Nanobody variants against a Salinisphaera zinc finger protein

The target is the zinc finger DksA/TraR C4-type domain-containing protein from Salinisphaera.

Target sequence: MSNAAPSRESLEARLDELEAEARAYLDESRDADTAVELDQTRQGRLSRMDAMQAQAMSRAARNRANQTLQRVAATRKRLDSADFGYCLDCDEPIAPARLAHDPTTLRCLDCAAARE

Starting nanobody, numbered sequentially rather than by an antibody scheme: QLQLQESGPGLVKPSETLSLTCTVSGGSVDDYNYLNSWIRQPPGKGLEWIGHILFLVETDYNPSLKNRVTISVDTSKNQFSLKLSSVTAADTAVYYCARSRMRGKREFSRGQGTLVTVSS

The two are predicted to dock like this:
Amino acid sequence: MSNAAPSRESLEARLDELEAEARAYLDESRDADTAVELDQTRQGRLSRMDAMQAQAMSRAARNRANQTLQRVAATRKRLDSADFGYCLDCDEPIAPARLAHDPTTLRCLDCAAARE
Amino acid sequence: QLQLQESGPGLVKPSETLSLTCTVSGGSVDDYNYLNSWIRQPPGKGLEWIGHILFLVETDYNPSLKNRVTISVDTSKNQFSLKLSSVTAADTAVYYCARSRMRGKREFSRGQGTLVTVSS
Repeated sequence: MSNAAPSRESLEARLDELEAEARAYLDESRDADTAVELDQTRQGRLSRMDAMQAQAMSRAARNRANQTLQRVAATRKRLDSADFGYCLDCDEPIAPARLAHDPTTLRCLDCAAARE
Repeated sequence: QLQLQESGPGLVKPSETLSLTCTVSGGSVDDYNYLNSWIRQPPGKGLEWIGHILFLVETDYNPSLKNRVTISVDTSKNQFSLKLSSVTAADTAVYYCARSRMRGKREFSRGQGTLVTVSS
């Protein structure tokens, strides 16, 4: 990979990869967040809590994948904008390697770290 | 030309949810170069940023409000909305929806504002 700023072509290719990964996850996990019927015993009550927690985690993971698809779509429309590649918080350029890894990134490394 | 219009109830009871809608005309809520924001001004005080949404996926909220705030978009109606839960009298304010260019906020537009009073 070049040390120069990412080309539009390479950014588009990376966006295609991110989209494909998210869609594959959604296809493979289509039924993972459905309810699971559980035994009503005392052990079933504890197992019901674990199943509900697992379902919530699966739902969250599917939501993240859907958000990735939305971010990718938005980024494709922004690639030609003069605003692309600048940090939303500090308005400094986002490092080329960071954009090459994830073109949907809205913040530089420092500003993203400060929010965690 | 871009226009923003706030709508929603002007009176909300304590502990209930404040719900406002901003209708955008002359532009699109899914224009990915713009932030769609909510701000408010309590009586006799300065402007307070509530939060913003970048189209459908990126939201950011004022930390002092984040546990009570949801901002959402309805692209079919070209609207974005604010929900602020568990309101008290301290939430009485003029509420504005606003739209700005992501970078530099050079193209800032704001609606006329709508007064929301929290009172029994």

All structures and binding effects here are computed estimates that experiments would have to confirm.

Mutant 1. In the Y32->Q, G104->R variant, predicted recognition of the target is better. In CDR1, Y32 lies against target A74, K77 and R78, with a backbone hydrogen bond to R78; the smaller Q32 keeps only A74. In CDR3, R104 finds no lasting partner, but binder K105 gains a salt bridge to target D89. Extra positive charge may suit this acidic loop, though neither substitution is tested alone. This mutant becomes the baseline.

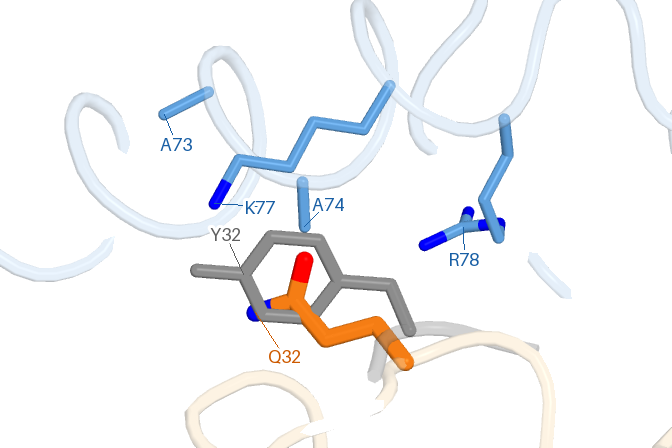
Y32->Q near target A74, K77 and R78, with the old side chain gray, the new one orange and target residues blue. Each close-up shows one of several predicted models, with close polar atoms joined by dashes; the description keeps to bonds found in a majority of the models.

Mutant 2. What F55->Y with M102->L does, basically, is boost predicted binding greatly. Neither ring at CDR2 position 55 makes steady contact. In CDR3, L102 rests against target R78 and L88 as methionine does, perhaps with less flexibility to lose. Binder K105 trades its links to target L88 and D89 for a salt bridge to D91, binder R106 pairs with target D83, and binder Q32 reaches target K77. Both substitutions carry forward.

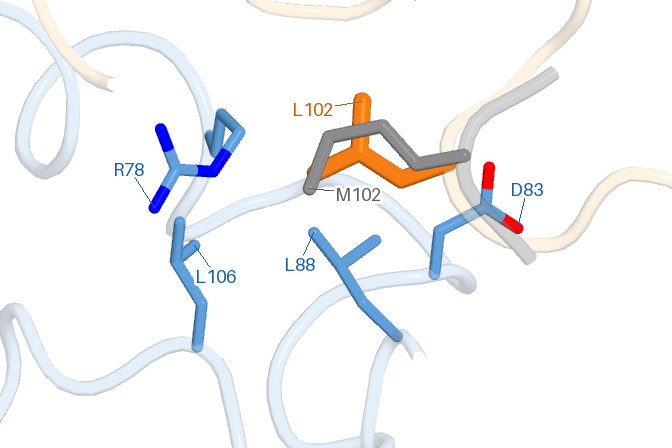
M102->L among target R78, D83, L88 and L106.

Mutant 3. Summary for N36->W with R101->S: a predicted improvement. CDR1 position 36 has no steady target contact before or after. In CDR3, serine gives up the arginine's hydrogen bond to target S81 and salt bridge to D83. Meanwhile binder L102 settles against D83, and binder Q32 gains hydrogen bonds to target K77 and R78. The pair may act indirectly, letting the loops seat better. Both join the baseline.

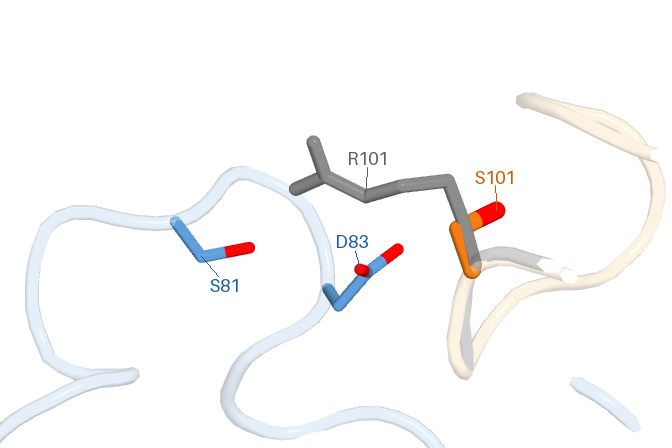
R101->S beside target S81 and D83.

Mutant 4. What happens to predicted binding with Q32->W and S101->R is that it goes down. W32 spreads over target A73, A74 and K77 but loses the hydrogen bond to K77. R101 recovers its links to target S81 and D83, while binder R103 loses its backbone hydrogen bond to D83 and binder R106 leaves target A82. Another arginine may crowd this spot. The baseline stays.

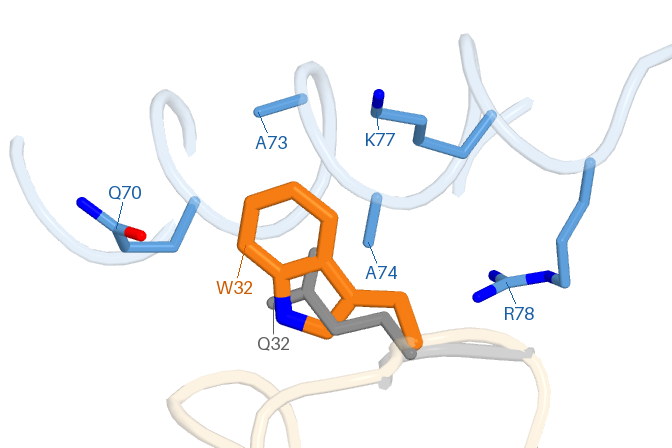
Q32->W against target A73, A74, K77 and R78.

Mutant 5. In the E58->F, R103->H variant, modelled recognition is poorer. CDR2 position 58 exchanges a salt bridge to target R107 for packing against R71, T104 and L106. In CDR3, H103 loses target Y86 and holds D91 by a hydrogen bond instead of a salt bridge. The binder shifts and its Q32 loses its contacts, suggesting that the new packing cannot repay the lost polar interactions. Neither substitution is kept.

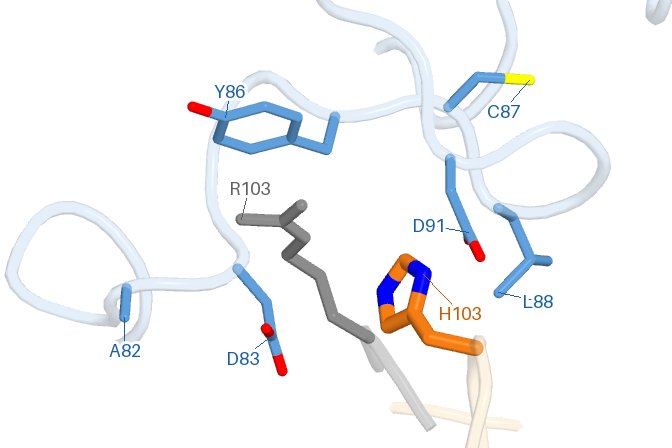
R103->H near target D83, Y86 and D91.

Mutant 6. What L56->N with R106->I does is reduce predicted binding. In CDR2, N56 sits against target Q70, which leucine only grazes. In CDR3, isoleucine loses the contact with target A82 and cannot form the salt bridge to D83, plausibly the larger cost. The baseline is unchanged.

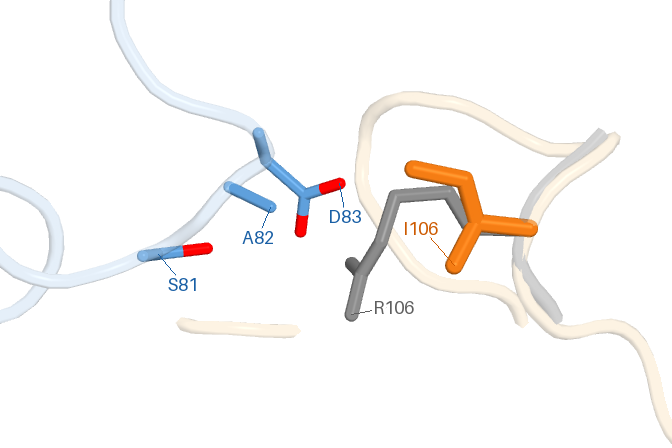
R106->I beside target S81, A82 and D83.

Mutant 7. Summary for N33->R with E58->W: a predicted setback. N33 in CDR1 only brushes the target, and R33 finds no steady partner. W58 covers target R71, A74, T104 and L106 at the expense of the R107 salt bridge. As with F58, the binder shifts and its Q32 disengages, so a bulky ring here may displace CDR1. The mutant is dropped.

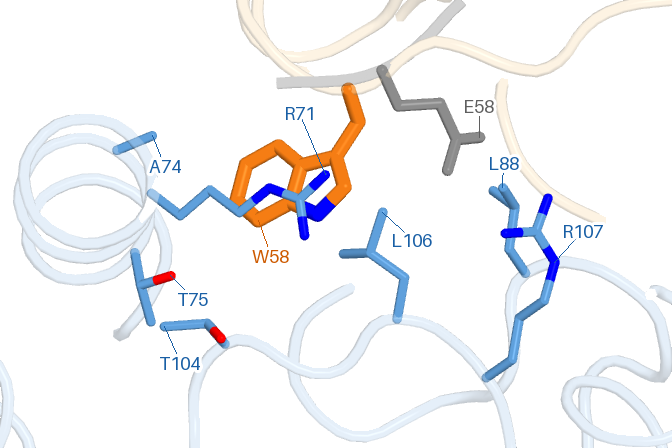
E58->W among target R71, A74, T104, L106 and R107.

Mutant 8. With Q32->Y and L102->I, what happens to computed binding is that it falls sharply. Y32 adds packing against target K77 and R78 but lacks the hydrogen bond to K77. I102 keeps target R78 and D83 yet loses L88; branching closer to the backbone may fit this site poorly. The baseline holds.

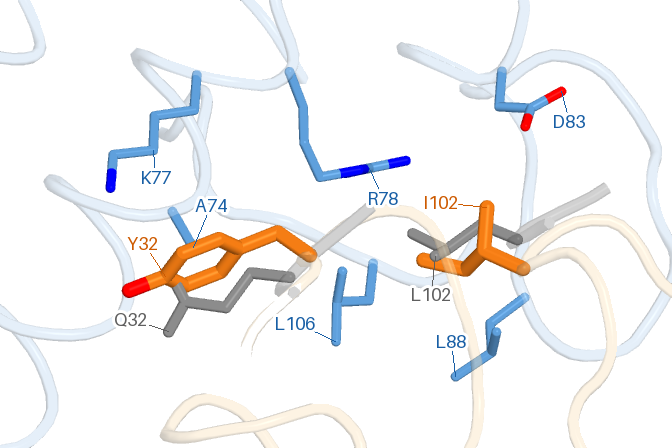
Q32->Y and L102->I with target A74, K77, R78, D83 and L88.

Mutant 9. In the L54->M, E58->M variant, predicted recognition is much poorer. Both CDR2 methionines lie against target L106, and M58 also reaches R71, but the salt bridge to target R107 is gone. Again, added nonpolar contact seems a poor replacement for that charge pair. Neither substitution carries forward.

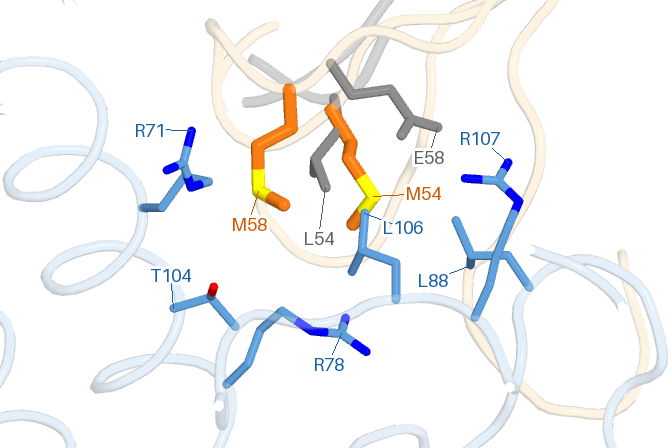
E58->M and L54->M near target R71, R78, L106 and R107.

Mutant 10. What R103->Q with R106->H does, basically, is cut predicted binding severely. The baseline's two arginines form salt bridges to target D91 and D83, respectively. The mutant cannot be placed reliably, so its contacts are unknown, but losing positive charge opposite an acidic loop is a likely cause. The baseline stays.

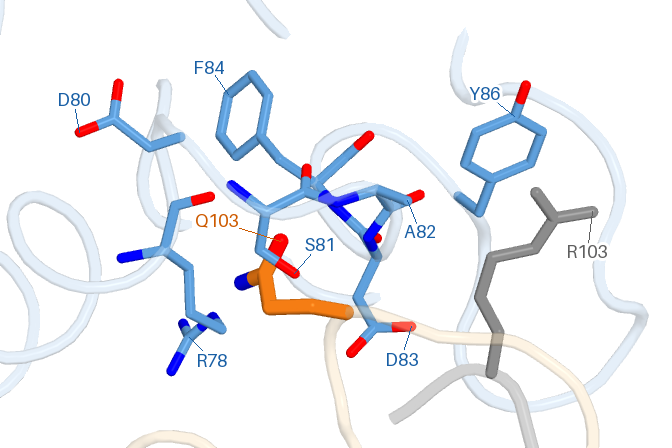
R103->Q near target A82, D83 and Y86, with the mutant laid onto the baseline's pose.

Mutant 11. Summary for L102->V with R106->Y: a large predicted setback. No dependable binding arrangement emerges. The shorter valine may fail to reach target L88, and tyrosine has no positive charge to offer target D83, but the two effects cannot be separated. Both substitutions are discarded.

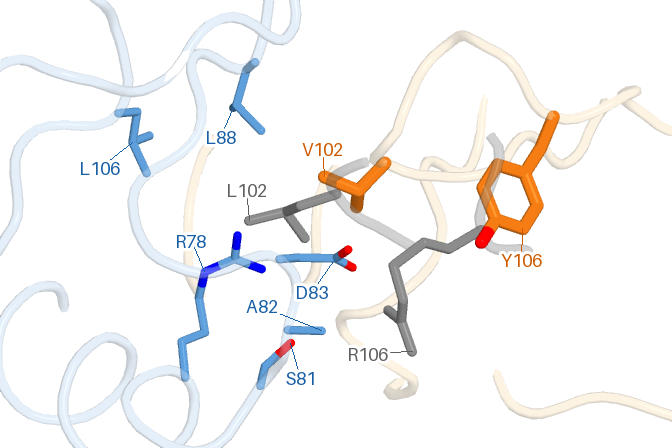
L102->V and R106->Y with target R78, A82, D83 and L88.

Mutant 12. What happens to expected binding with D60->W and R103->M is that it drops steeply. In the baseline, D60 in CDR2 pairs with target R107 and R115, and binder R103 with target D91. The mutant's position is uncertain, though neither uncharged replacement could preserve those salt bridges. The baseline is retained.

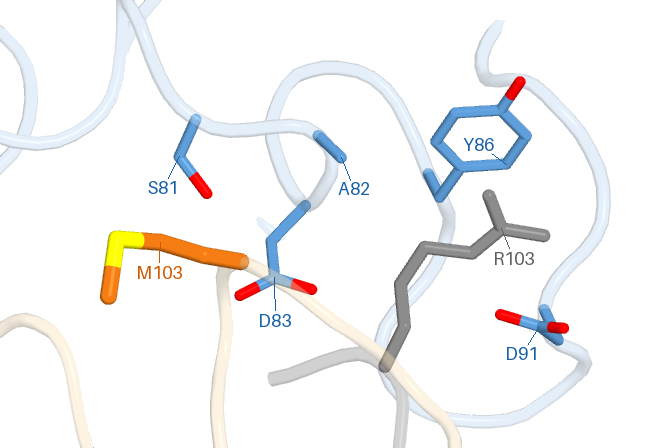
R103->M near target D83, Y86 and D91, with the mutant superposed on the baseline's pose.

Mutant 13. In the L35->F, D60->S variant, computed recognition is far poorer. The model gives no trustworthy placement. Phenylalanine may be too large where L35 in CDR1 meets target L88. Serine would relieve D60's closeness to the like-charged target D89, but also forfeit the salt bridges to target R107 and R115. Neither is kept.

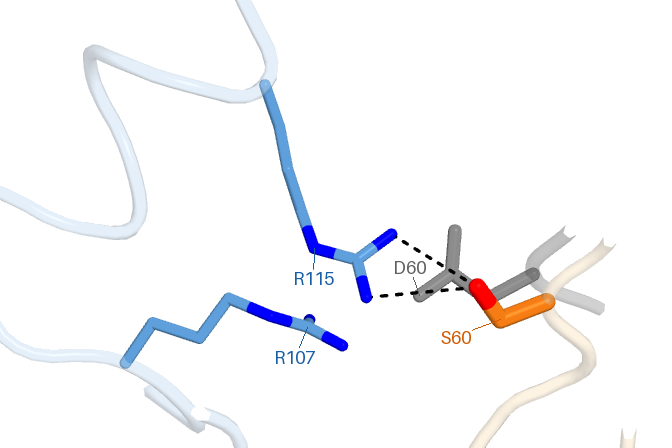
D60->S beside target R107 and R115.

Mutant 14. What L35->V with E58->W does is greatly reduce modelled binding. V35 no longer reaches target L88, and W58 again swaps the salt bridge to target R107 for packing. The binder shifts, bringing its L54 onto target L88 and its Y55 onto target R78 while its Q32 lets go. Those gains apparently fall short, and the baseline stands.

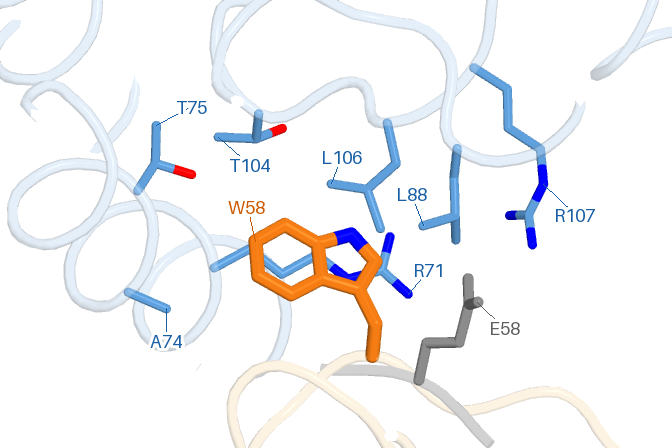
E58->W with target R71, A74, T104, L106 and R107.

Mutant 15. Summary for L56->T with R106->H: a major predicted setback. T56, like leucine, only skims the target helix. H106 loses target A82 and D83. The losses extend to CDR1, where Q32 gives up its hydrogen bonds and L35 leaves target L88, so binder R106 may help steady the wider interface. The mutant is set aside.

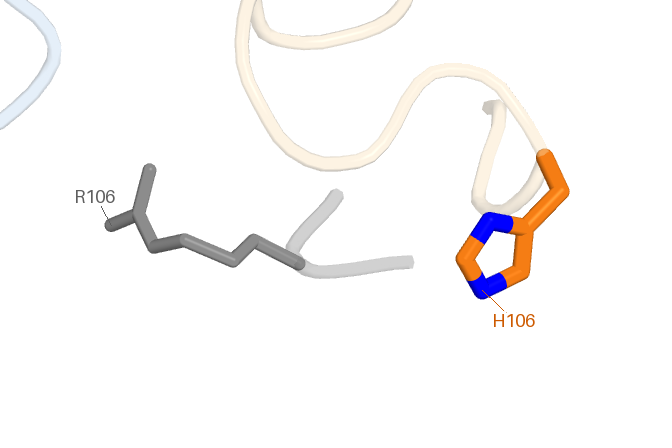
R106->H, with the baseline binder laid onto the new pose and no target residue close enough to draw.

Mutant 16. What happens to predicted binding with L56->N and L102->I is that it goes far down. Without a reliable model of the complex, contacts cannot explain the result. Position 56 is peripheral in the baseline, and I102 also features in the large loss of mutant 8, which casts suspicion on isoleucine without isolating it. The baseline stays.

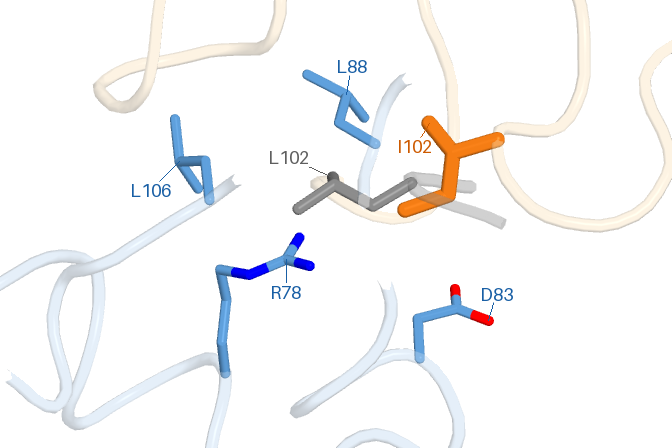
L102->I among target R78, D83, L88 and L106.

The best design overall is mutant 3, which carries Y32->Q, N36->W, F55->Y, R101->S, M102->L and G104->R. It is predicted to bind far better than the start, and its interface is modelled with confidence.

Final sequence: QLQLQESGPGLVKPSETLSLTCTVSGGSVDDQNYLWSWIRQPPGKGLEWIGHILYLVETDYNPSLKNRVTISVDTSKNQFSLKLSSVTAADTAVYYCARSSLRRKREFSRGQGTLVTVSS

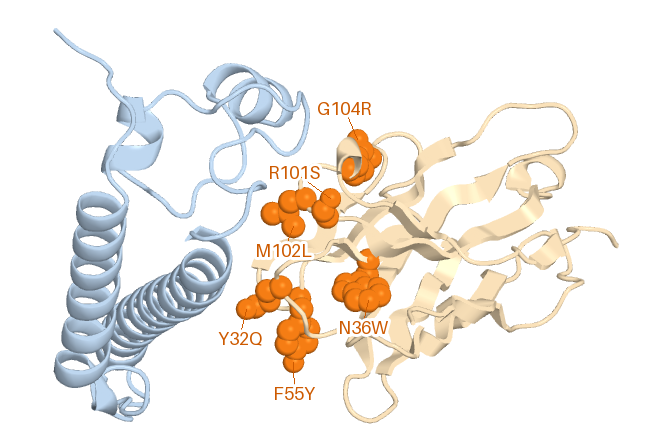
The whole final complex, with the target pale blue, the binder pale orange and the side chains that differ from the start as orange spheres.

The predictions favor a binder that matches charge on both sides of a small nonpolar contact. Arginines at binder 103 and 106 pair with target D91 and D83, while acidic residues at binder 58 and 60 face target R107 and, for 60, R115. Leucines at binder 35 and 102 cover target L88, and glutamine at binder 32 offers hydrogen bonds to target K77 and R78. A small residue at binder 101 appears to leave room around target D83.

Because every substitution comes paired with another, these preferences are inferences. They argue against aromatic rings at binder 32, nonpolar residues at 58, phenylalanine or valine at 35, isoleucine or valine at 102, and loss of charge at 60, 103 or 106. In these models, extra packing bought by giving up the salt bridge to target R107 consistently accompanies weaker predicted binding.